The nanobody studied here covers a surface of helices and adjoining loops on the DNA processing protein A sterile alpha motif domain-containing protein from Streptococcus. Acidic side chains lie among hydrophobic ones across this surface. All structures and outcomes here are model predictions, and experiments might show something different.

Target sequence: MDNFDIYKLKTAGLTNQQVINVLEYAEIREKELSVKDMAVVSECRNPALFIEKYLQLDDDLLRQEFEKFPSFSILEDVYPWDLSEIYNPPVLLFIKVIWIC

Starting nanobody: QVQLVESGGGSVQAGGSLRLSCAASGRTDRRRPMAWFRQAPGKERENVAVIAAFTEITYYAESVKGRFTISRDNAKNTVYLQMNSLKPEDTAVYYCAAFDRVLRRHYSEENAAYWGQGTQVTVSS

A model of the two together, with the target as the first chain:
Amino acid sequence: MDNFDIYKLKTAGLTNQQVINVLEYAEIREKELSVKDMAVVSECRNPALFIEKYLQLDDDLLRQEFEKFPSFSILEDVYPWDLSEIYNPPVLLFIKVIWIC
Amino acid sequence: QVQLVESGGGSVQAGGSLRLSCAASGRTDRRRPMAWFRQAPGKERENVAVIAAFTEITYYAESVKGRFTISRDNAKNTVYLQMNSLKPEDTAVYYCAAFDRVLRRHYSEENAAYWGQGTQVTVSS
């Protein structure tokens, strides 16, 4: 899953922990997941609502919003290791320019 | 800064069982994905099993699925590989590995950060 995929899951209403459940499963099993699979693996409380929201999202419009700022995910080497240890770690962070090379 | 030491290897007849252990020391305060790899003579090292850091979901190579079980005891900083119904083709040096990220895209040998010395497993017919 790439950073846009993670953004879409969050926009469809999954919590950080629910996204982590999906990401661990997908990356460990090296498996592409259907939206129904993601609903089950996420352990979200209302799978039908998540599926409905996910399928209603317009990828082109969502990608335009997503691309406004650079981002990094919990899957990337730049993600601070200590941040992954907090309760409910953020799965995706957006960078607003503060310090650049 | 993490040292891994495997134990539990040895010789066993086909159909037998062994349990490998991988004791971690050093900077063990952080949970990591852990894996077992093996290398038979003249073959490339292959991933045998992986255990995830957060949910402890597991992966197994097809050749060992249903026979091998990876598990973790966080209190002892130890990862295990229970190997049942052993076959001669399971003969290899088994290596414990740890990853330096809590979640990774690929759990290949190229991405492993720490390795044990290996333990020999020999399965005779």

Numbering runs sequentially along each chain and follows no antibody scheme. At the start, the binder's CDR2 loop lies against the target's helix around Glu24 and Ile28, CDR3 reaches the target's loop from Ile74 to Asp77, and CDR1 touches the target's Trp81. Each candidate carries one or more swaps in the binder and is compared with the baseline, the best design so far.

## Candidate 1

What happens on changing arginine 31 to leucine, threonine 58 to valine and valine 102 to leucine?

Predicted binding is much weaker, and no reliable pose emerges. The binder's Thr58 had a backbone hydrogen bond to the target's Arg29, while its Arg31 and Val102 only grazed the surface near the target's Glu85. These modest contacts do not explain so large a loss.

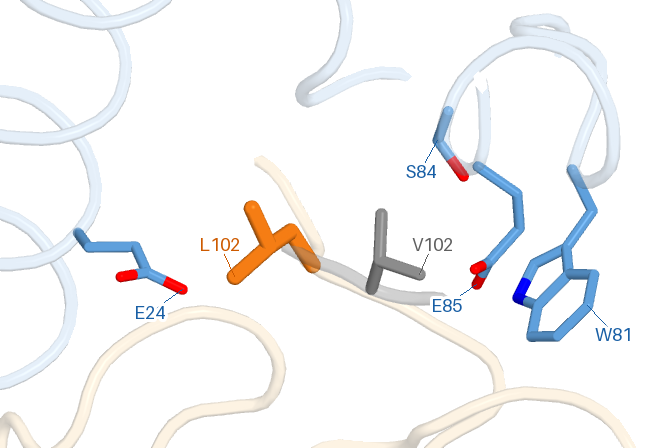
Valine 102 to leucine, overlaid on the earlier pose near the target's Glu24, Trp81, Ser84 and Glu85, with the old side chain gray, the new one orange and target residues blue. In every panel, a dashed line is a polar contact in that particular model; the discussion ignores those that don't recur across predictions.

## Candidate 2

How does the binder fare with arginine 30 to methionine, alanine 52 to leucine and arginine 101 to asparagine?

It is predicted to bind far more weakly, with no dependable pose. In the baseline, Arg30 rests on the target's Trp81, Ala52 sits against the target's Glu24 and Ile28, and Arg101 hydrogen-bonds to the target's loop backbone. Crowding by leucine or lost positive charge could be responsible.

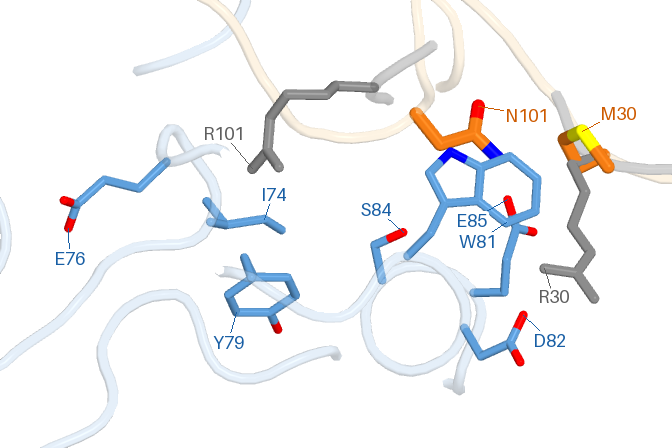
Arginine 101 to asparagine and arginine 30 to methionine, overlaid on the earlier pose near the target's Ile74, Glu76 and Trp81.

## Candidate 3

What does tyrosine 59 to arginine do?

Predicted binding is stronger. The CDR2 tyrosine only brushed the target's Ile28. Arginine hydrogen-bonds to that residue's backbone, lies along the target's Ile28, Arg29 and Glu30, and forms a salt bridge with Glu30. Its reach and charge appear to suit this edge of the site. Elsewhere, the binder's Arg30 gains a salt bridge to the target's Asp77. This candidate becomes the baseline.

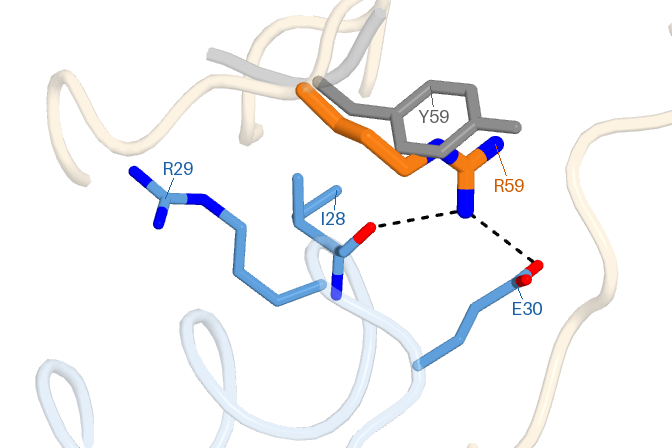
Tyrosine 59 to arginine beside the target's Ile28, Arg29 and Glu30.

## Candidate 4

What follows from phenylalanine 54 to aspartate, leucine 103 to asparagine and tyrosine 107 to asparagine?

Modelled binding weakens sharply, and the binder cannot be placed with confidence. Its Phe54 had nestled among the target's Ile20, Glu24, Ile74, Leu75 and Ser84. Its Leu103 met the target's Asp2 and Leu75, and its Tyr107 covered the target's Glu27 and Ile28. Smaller polar residues probably sacrifice this hydrophobic packing.

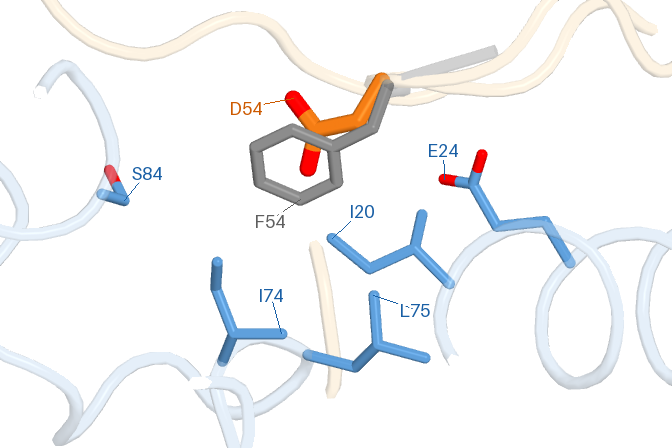
Phenylalanine 54 to aspartate, overlaid on the earlier pose among the target's Ile20, Glu24, Ile74 and Leu75.

## Candidate 5

What is the effect of arginine 104 to histidine?

The prediction is weaker binding. This CDR3 arginine had a salt bridge to the target's Asp2 and a backbone hydrogen bond to the target's Glu27, whereas histidine holds no lasting contact. Shorter and mostly uncharged, it may be a poorer match for these acidic neighbours.

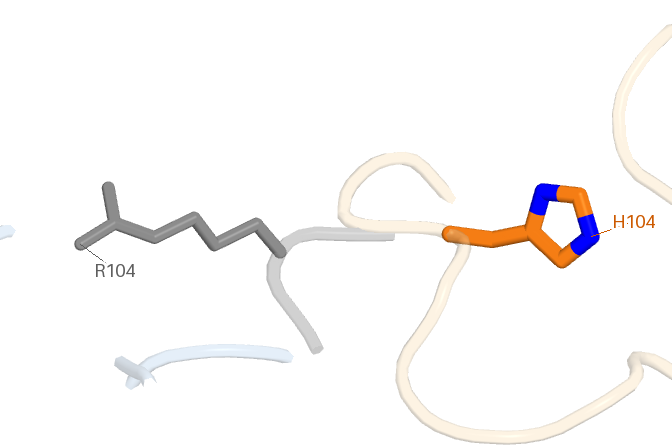
Arginine 104 to histidine, with the old binder overlaid on the new pose and no target residue near enough to draw.

## Candidate 6

Where do phenylalanine 54 to arginine, threonine 55 to glutamate and tyrosine 107 to methionine lead?

They lead to much weaker predicted binding. The pose moves, and the binder's Arg54 trades hydrophobic packing for a salt bridge with the target's Glu24. Glu55 loses threonine's hydrogen bonds to that glutamate, which may repel it. Met107 still touches the target's Ile28 but leaves Glu27.

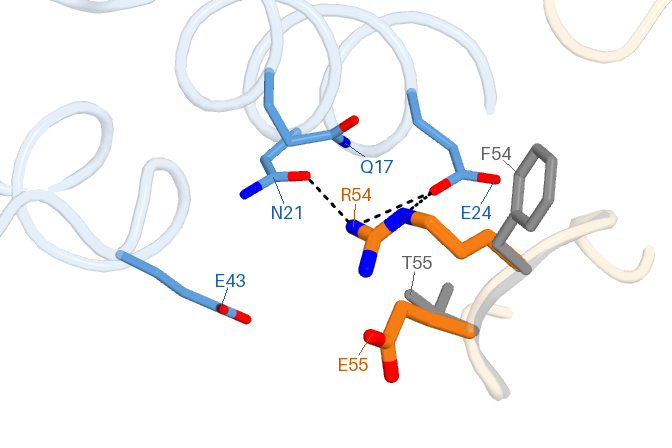
Phenylalanine 54 to arginine and threonine 55 to glutamate near the target's Gln17, Asn21 and Glu24, with the old binder overlaid on the new pose.

## Candidate 7

How do valine 50 to leucine, threonine 58 to valine and arginine 104 to tyrosine work together?

Binding is predicted to weaken. The binder's Leu50 improves on valine's faint contact with the target's Ile28, and Val58 keeps the backbone bond to the target's Arg29. However, Tyr104 loses the salt bridge to the target's Asp2, and the pose shifts. Removing that charge is one plausible cause.

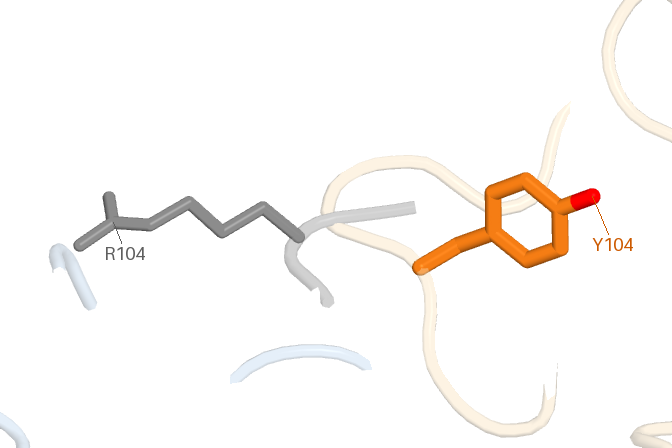
Arginine 104 to tyrosine, with the old binder overlaid on the new pose and no target residue within drawing range.

## Candidate 8

What about arginine 104 to lysine?

Predicted binding is about the same, and the baseline stays. Lysine keeps the backbone hydrogen bond to the target's Glu27 but not the salt bridge to Asp2. This suggests that a long, positive side chain matters more here than that particular pairing.

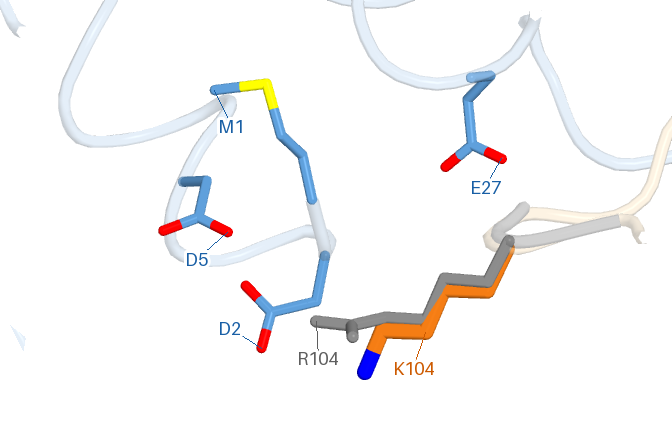
Arginine 104 to lysine near the target's Met1, Asp2, Asp5 and Glu27.

## Candidate 9

What does phenylalanine 54 to arginine do by itself?

Computed binding is weaker, though less severely than in candidate 6. Arginine keeps the backbone bond to the target's Glu24 and adds a hydrogen bond to the target's Gln17, but it abandons the packing on Ile20, Ile74 and Leu75 as the pose moves. A polar contact seems a poor substitute for covering this hydrophobic patch.

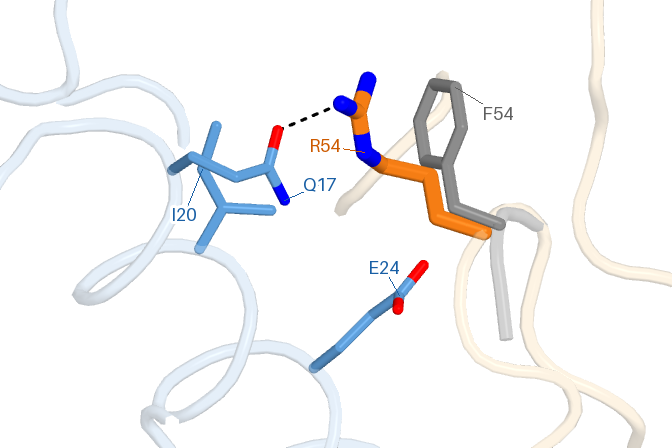
Phenylalanine 54 to arginine near the target's Gln17, Ile20 and Glu24, with the old binder overlaid on the new pose.

## Candidate 10

What comes of phenylalanine 54 to tyrosine, threonine 55 to aspartate and leucine 103 to lysine?

Predicted binding falls steeply, leaving no trustworthy pose. The swaps add a hydroxyl at the hydrophobic patch, put an acid where threonine bonded to the target's Glu24, and put a charge where leucine touched the target's Leu75. Any of these could contribute.

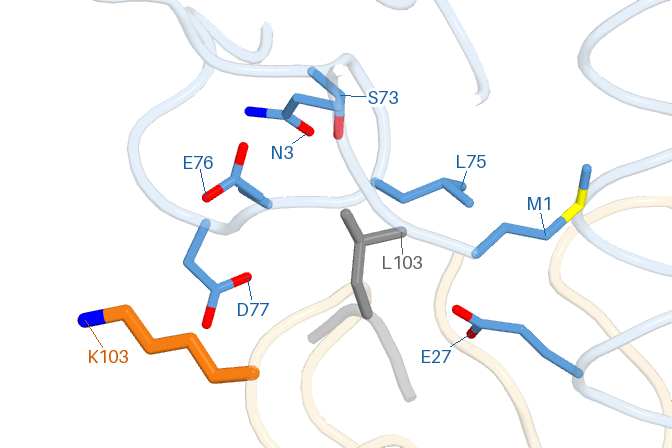
Leucine 103 to lysine, overlaid on the earlier pose near the target's Met1, Glu27 and Leu75.

## Candidate 11

How does arginine 104 to serine compare with the baseline?

Its predicted binding is far weaker. Serine loses the bridge to the target's Asp2 and only skims Glu27. The binder's CDR1 gains contacts with the target's Trp81 and Glu85, but these apparently do not compensate. Serine has neither the length nor the charge that arginine and lysine share, which may explain the drop.

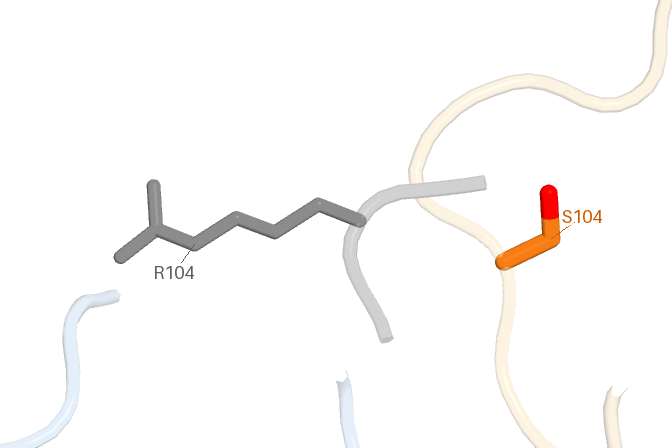
Arginine 104 to serine, with the old binder overlaid on the new pose and no target residue close enough to show.

## Candidate 12

What results from phenylalanine 54 to tyrosine, isoleucine 57 to asparagine and threonine 58 to isoleucine?

Much weaker binding is predicted. In a shifted pose, the binder's Tyr54 leaves the hydrophobic patch and scarcely meets the target's Glu24. Asn57 stays on the target's Tyr25 and Ile28 and hydrogen-bonds to Arg29, but Ile58 loses its backbone bond to that arginine. The swaps together seem to loosen CDR2's fit.

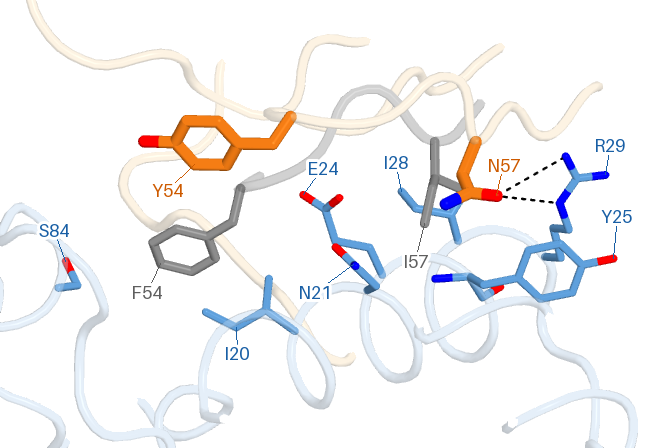
Isoleucine 57 to asparagine and phenylalanine 54 to tyrosine beside the target's Ile20, Glu24, Tyr25, Ile28 and Arg29.

## Candidate 13

What happens with threonine 58 to glutamate, arginine 101 to glutamate and arginine 104 to tyrosine?

Modelled binding is far weaker, with no credible pose. The binder's Thr58 had bonded to the target's Arg29, and its two arginines had engaged the target's Asp77, Asp2 and Glu27. Adding acids while removing positive charges probably sets up repulsion from this acidic surface.

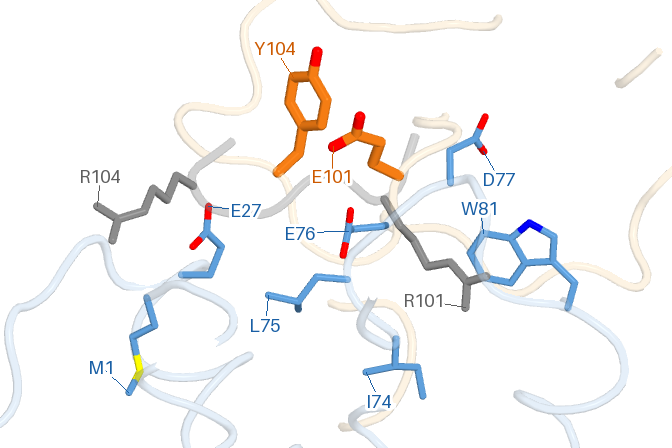
Arginine 101 to glutamate and arginine 104 to tyrosine near the target's Glu27, Leu75, Glu76 and Asp77.

## Candidate 14

What is the outcome of aspartate 100 to asparagine, valine 102 to glycine and tyrosine 107 to phenylalanine?

Predicted binding strengthens. The binder's Asp100 sat close to the like-charged Asp77 of the target, and asparagine keeps the contact without the charge. Gly102 preserves a backbone-to-backbone bond with the target's Leu75, and Phe107 still covers the target's Glu27 and Ile28. Relief of repulsion is a plausible reason, although no swap is tested alone. All three enter the baseline.

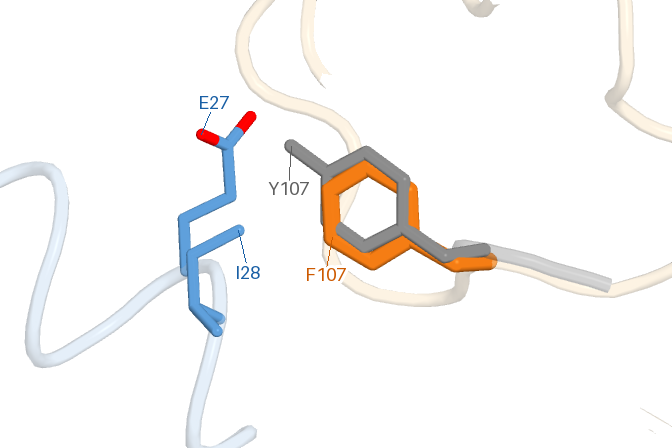
Tyrosine 107 to phenylalanine against the target's Glu27 and Ile28.

## Candidate 15

How does the design respond to isoleucine 51 to asparagine, alanine 52 to valine and threonine 58 to glutamine?

Predicted binding is greatly weakened, and no convincing pose is found. The binder's Ile51 hardly touched the target, and Thr58 bonded through its backbone. Ala52 lay against the target's Glu24 and Ile28, so valine may be too bulky, as leucine may have been in candidate 2. Both came with other swaps, leaving the cause uncertain.

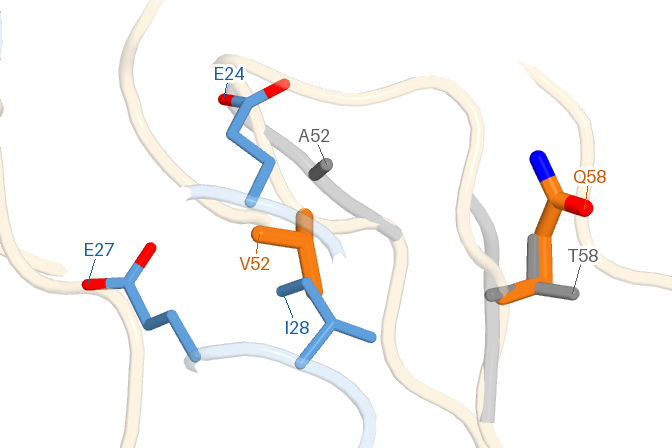
Alanine 52 to valine and threonine 58 to glutamine, overlaid on the earlier pose near the target's Glu24, Glu27 and Ile28.

## Candidate 16

What do aspartate 29 to proline, arginine 31 to lysine and isoleucine 57 to valine bring?

Predicted binding barely changes, so they are not kept. The binder's Pro29 loses contact with the target's Trp81, and Lys31 gives up a salt bridge to the target's Glu85. Val57 leaves the target's Glu24 but stays on Tyr25 and Ile28. The lost contacts appear dispensable in this combination.

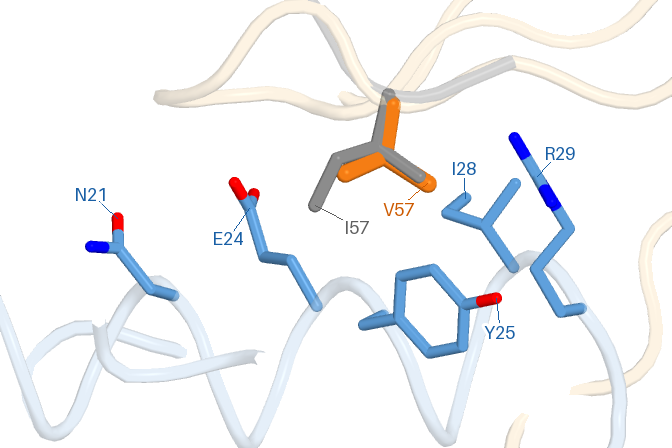
Isoleucine 57 to valine near the target's Glu24, Tyr25 and Ile28.

## Candidate 17

What does arginine 101 to leucine do?

Computed binding stays roughly level, and the baseline stands. Leucine still rests on the target's Leu75 but loses the hydrogen bonds to Ile74 and Asp77. Those bonds seem to add little in this design.

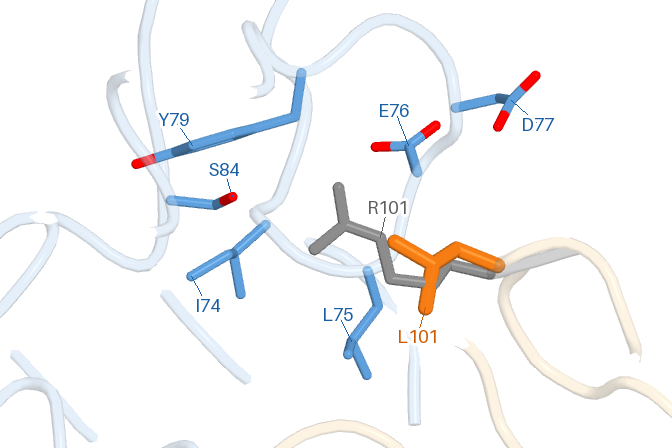
Arginine 101 to leucine beside the target's Ile74, Leu75, Glu76 and Asp77.

## Candidate 18

And arginine 101 to asparagine?

Again, predicted binding is essentially unchanged, and the swap is not adopted. Asparagine lies against the target's Leu75 and Glu76 without arginine's hydrogen bonds. On this baseline, the position appears to accept both polar and hydrophobic uncharged residues.

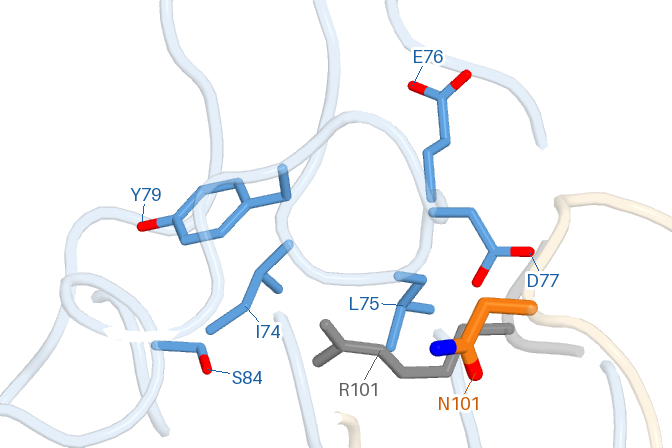
Arginine 101 to asparagine beside the target's Ile74, Leu75, Glu76 and Asp77.

## Candidate 19

What follows from aspartate 29 to glutamine, phenylalanine 54 to leucine and arginine 101 to leucine?

Stronger binding is predicted. The binder's Leu54 keeps the packing on the target's Ile20, Glu24, Ile74 and Leu75, while Gln29 and Leu101 make only glancing contact. The binder's Arg30 now hydrogen-bonds to the target's Ser84 and to the Ile74 backbone, previously a partner of Arg101. Since Leu101 alone made little difference, the gain probably needs one or both of the other swaps. All three are kept.

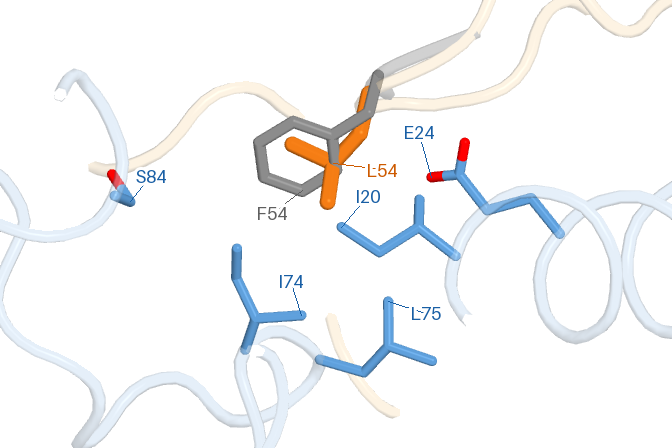
Phenylalanine 54 to leucine among the target's Ile20, Glu24, Ile74, Leu75 and Ser84.

## What the target wants

Candidate 19 is the best design overall, with a confidently modelled interface and far stronger predicted binding than the starting nanobody. It combines the swaps of candidates 3, 14 and 19.

Final sequence: QVQLVESGGGSVQAGGSLRLSCAASGRTQRRRPMAWFRQAPGKERENVAVIAALTEITRYAESVKGRFTISRDNAKNTVYLQMNSLKPEDTAVYYCAAFNLGLRRHFSEENAAYWGQGTQVTVSS

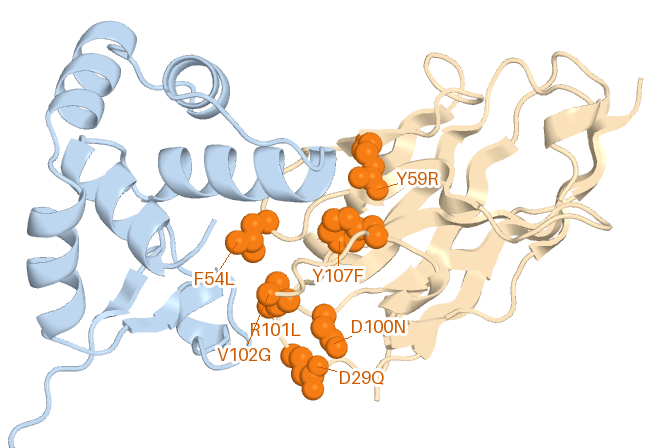
The final complex, with the target pale blue, the binder pale orange and side chains that differ from the start as orange spheres.

The predictions favor a close fit of CDR2 along the target's helix. Binder position 54 suits leucine or phenylalanine, covering the target's Ile20, Ile74 and Leu75. Arginine at 59 reaches the target's Glu30 and is the only swap shown to help alone. The best design also keeps a small Ala52, a Thr55 that hydrogen-bonds to the target's Glu24, and a hydrophobic Ile57 over the target's Tyr25 and Ile28. Backbone bonds from binder positions 53 to 55 and 58 hold the target's Glu24 and Arg29.

In CDR1, the favored design uses Arg30 against the target's loop backbone, Trp81 and Ser84, and pairs Arg31 with the target's Glu85. In CDR3, it has an uncharged residue at 100, a backbone bond from Gly102 to the target's Leu75, and an aromatic ring at 107 over the target's Glu27 and Ile28. Position 101 tolerates leucine or asparagine. Position 104 fares best with arginine or lysine, although it shows no steady contact in the final interface.

The predictions argue against arginine at binder position 54 and against histidine or serine at 104. With less certainty, because these swaps come only in groups, they also disfavor extra bulk at 52, tyrosine at 54, polar residues at 103, and new acids facing this already acidic surface.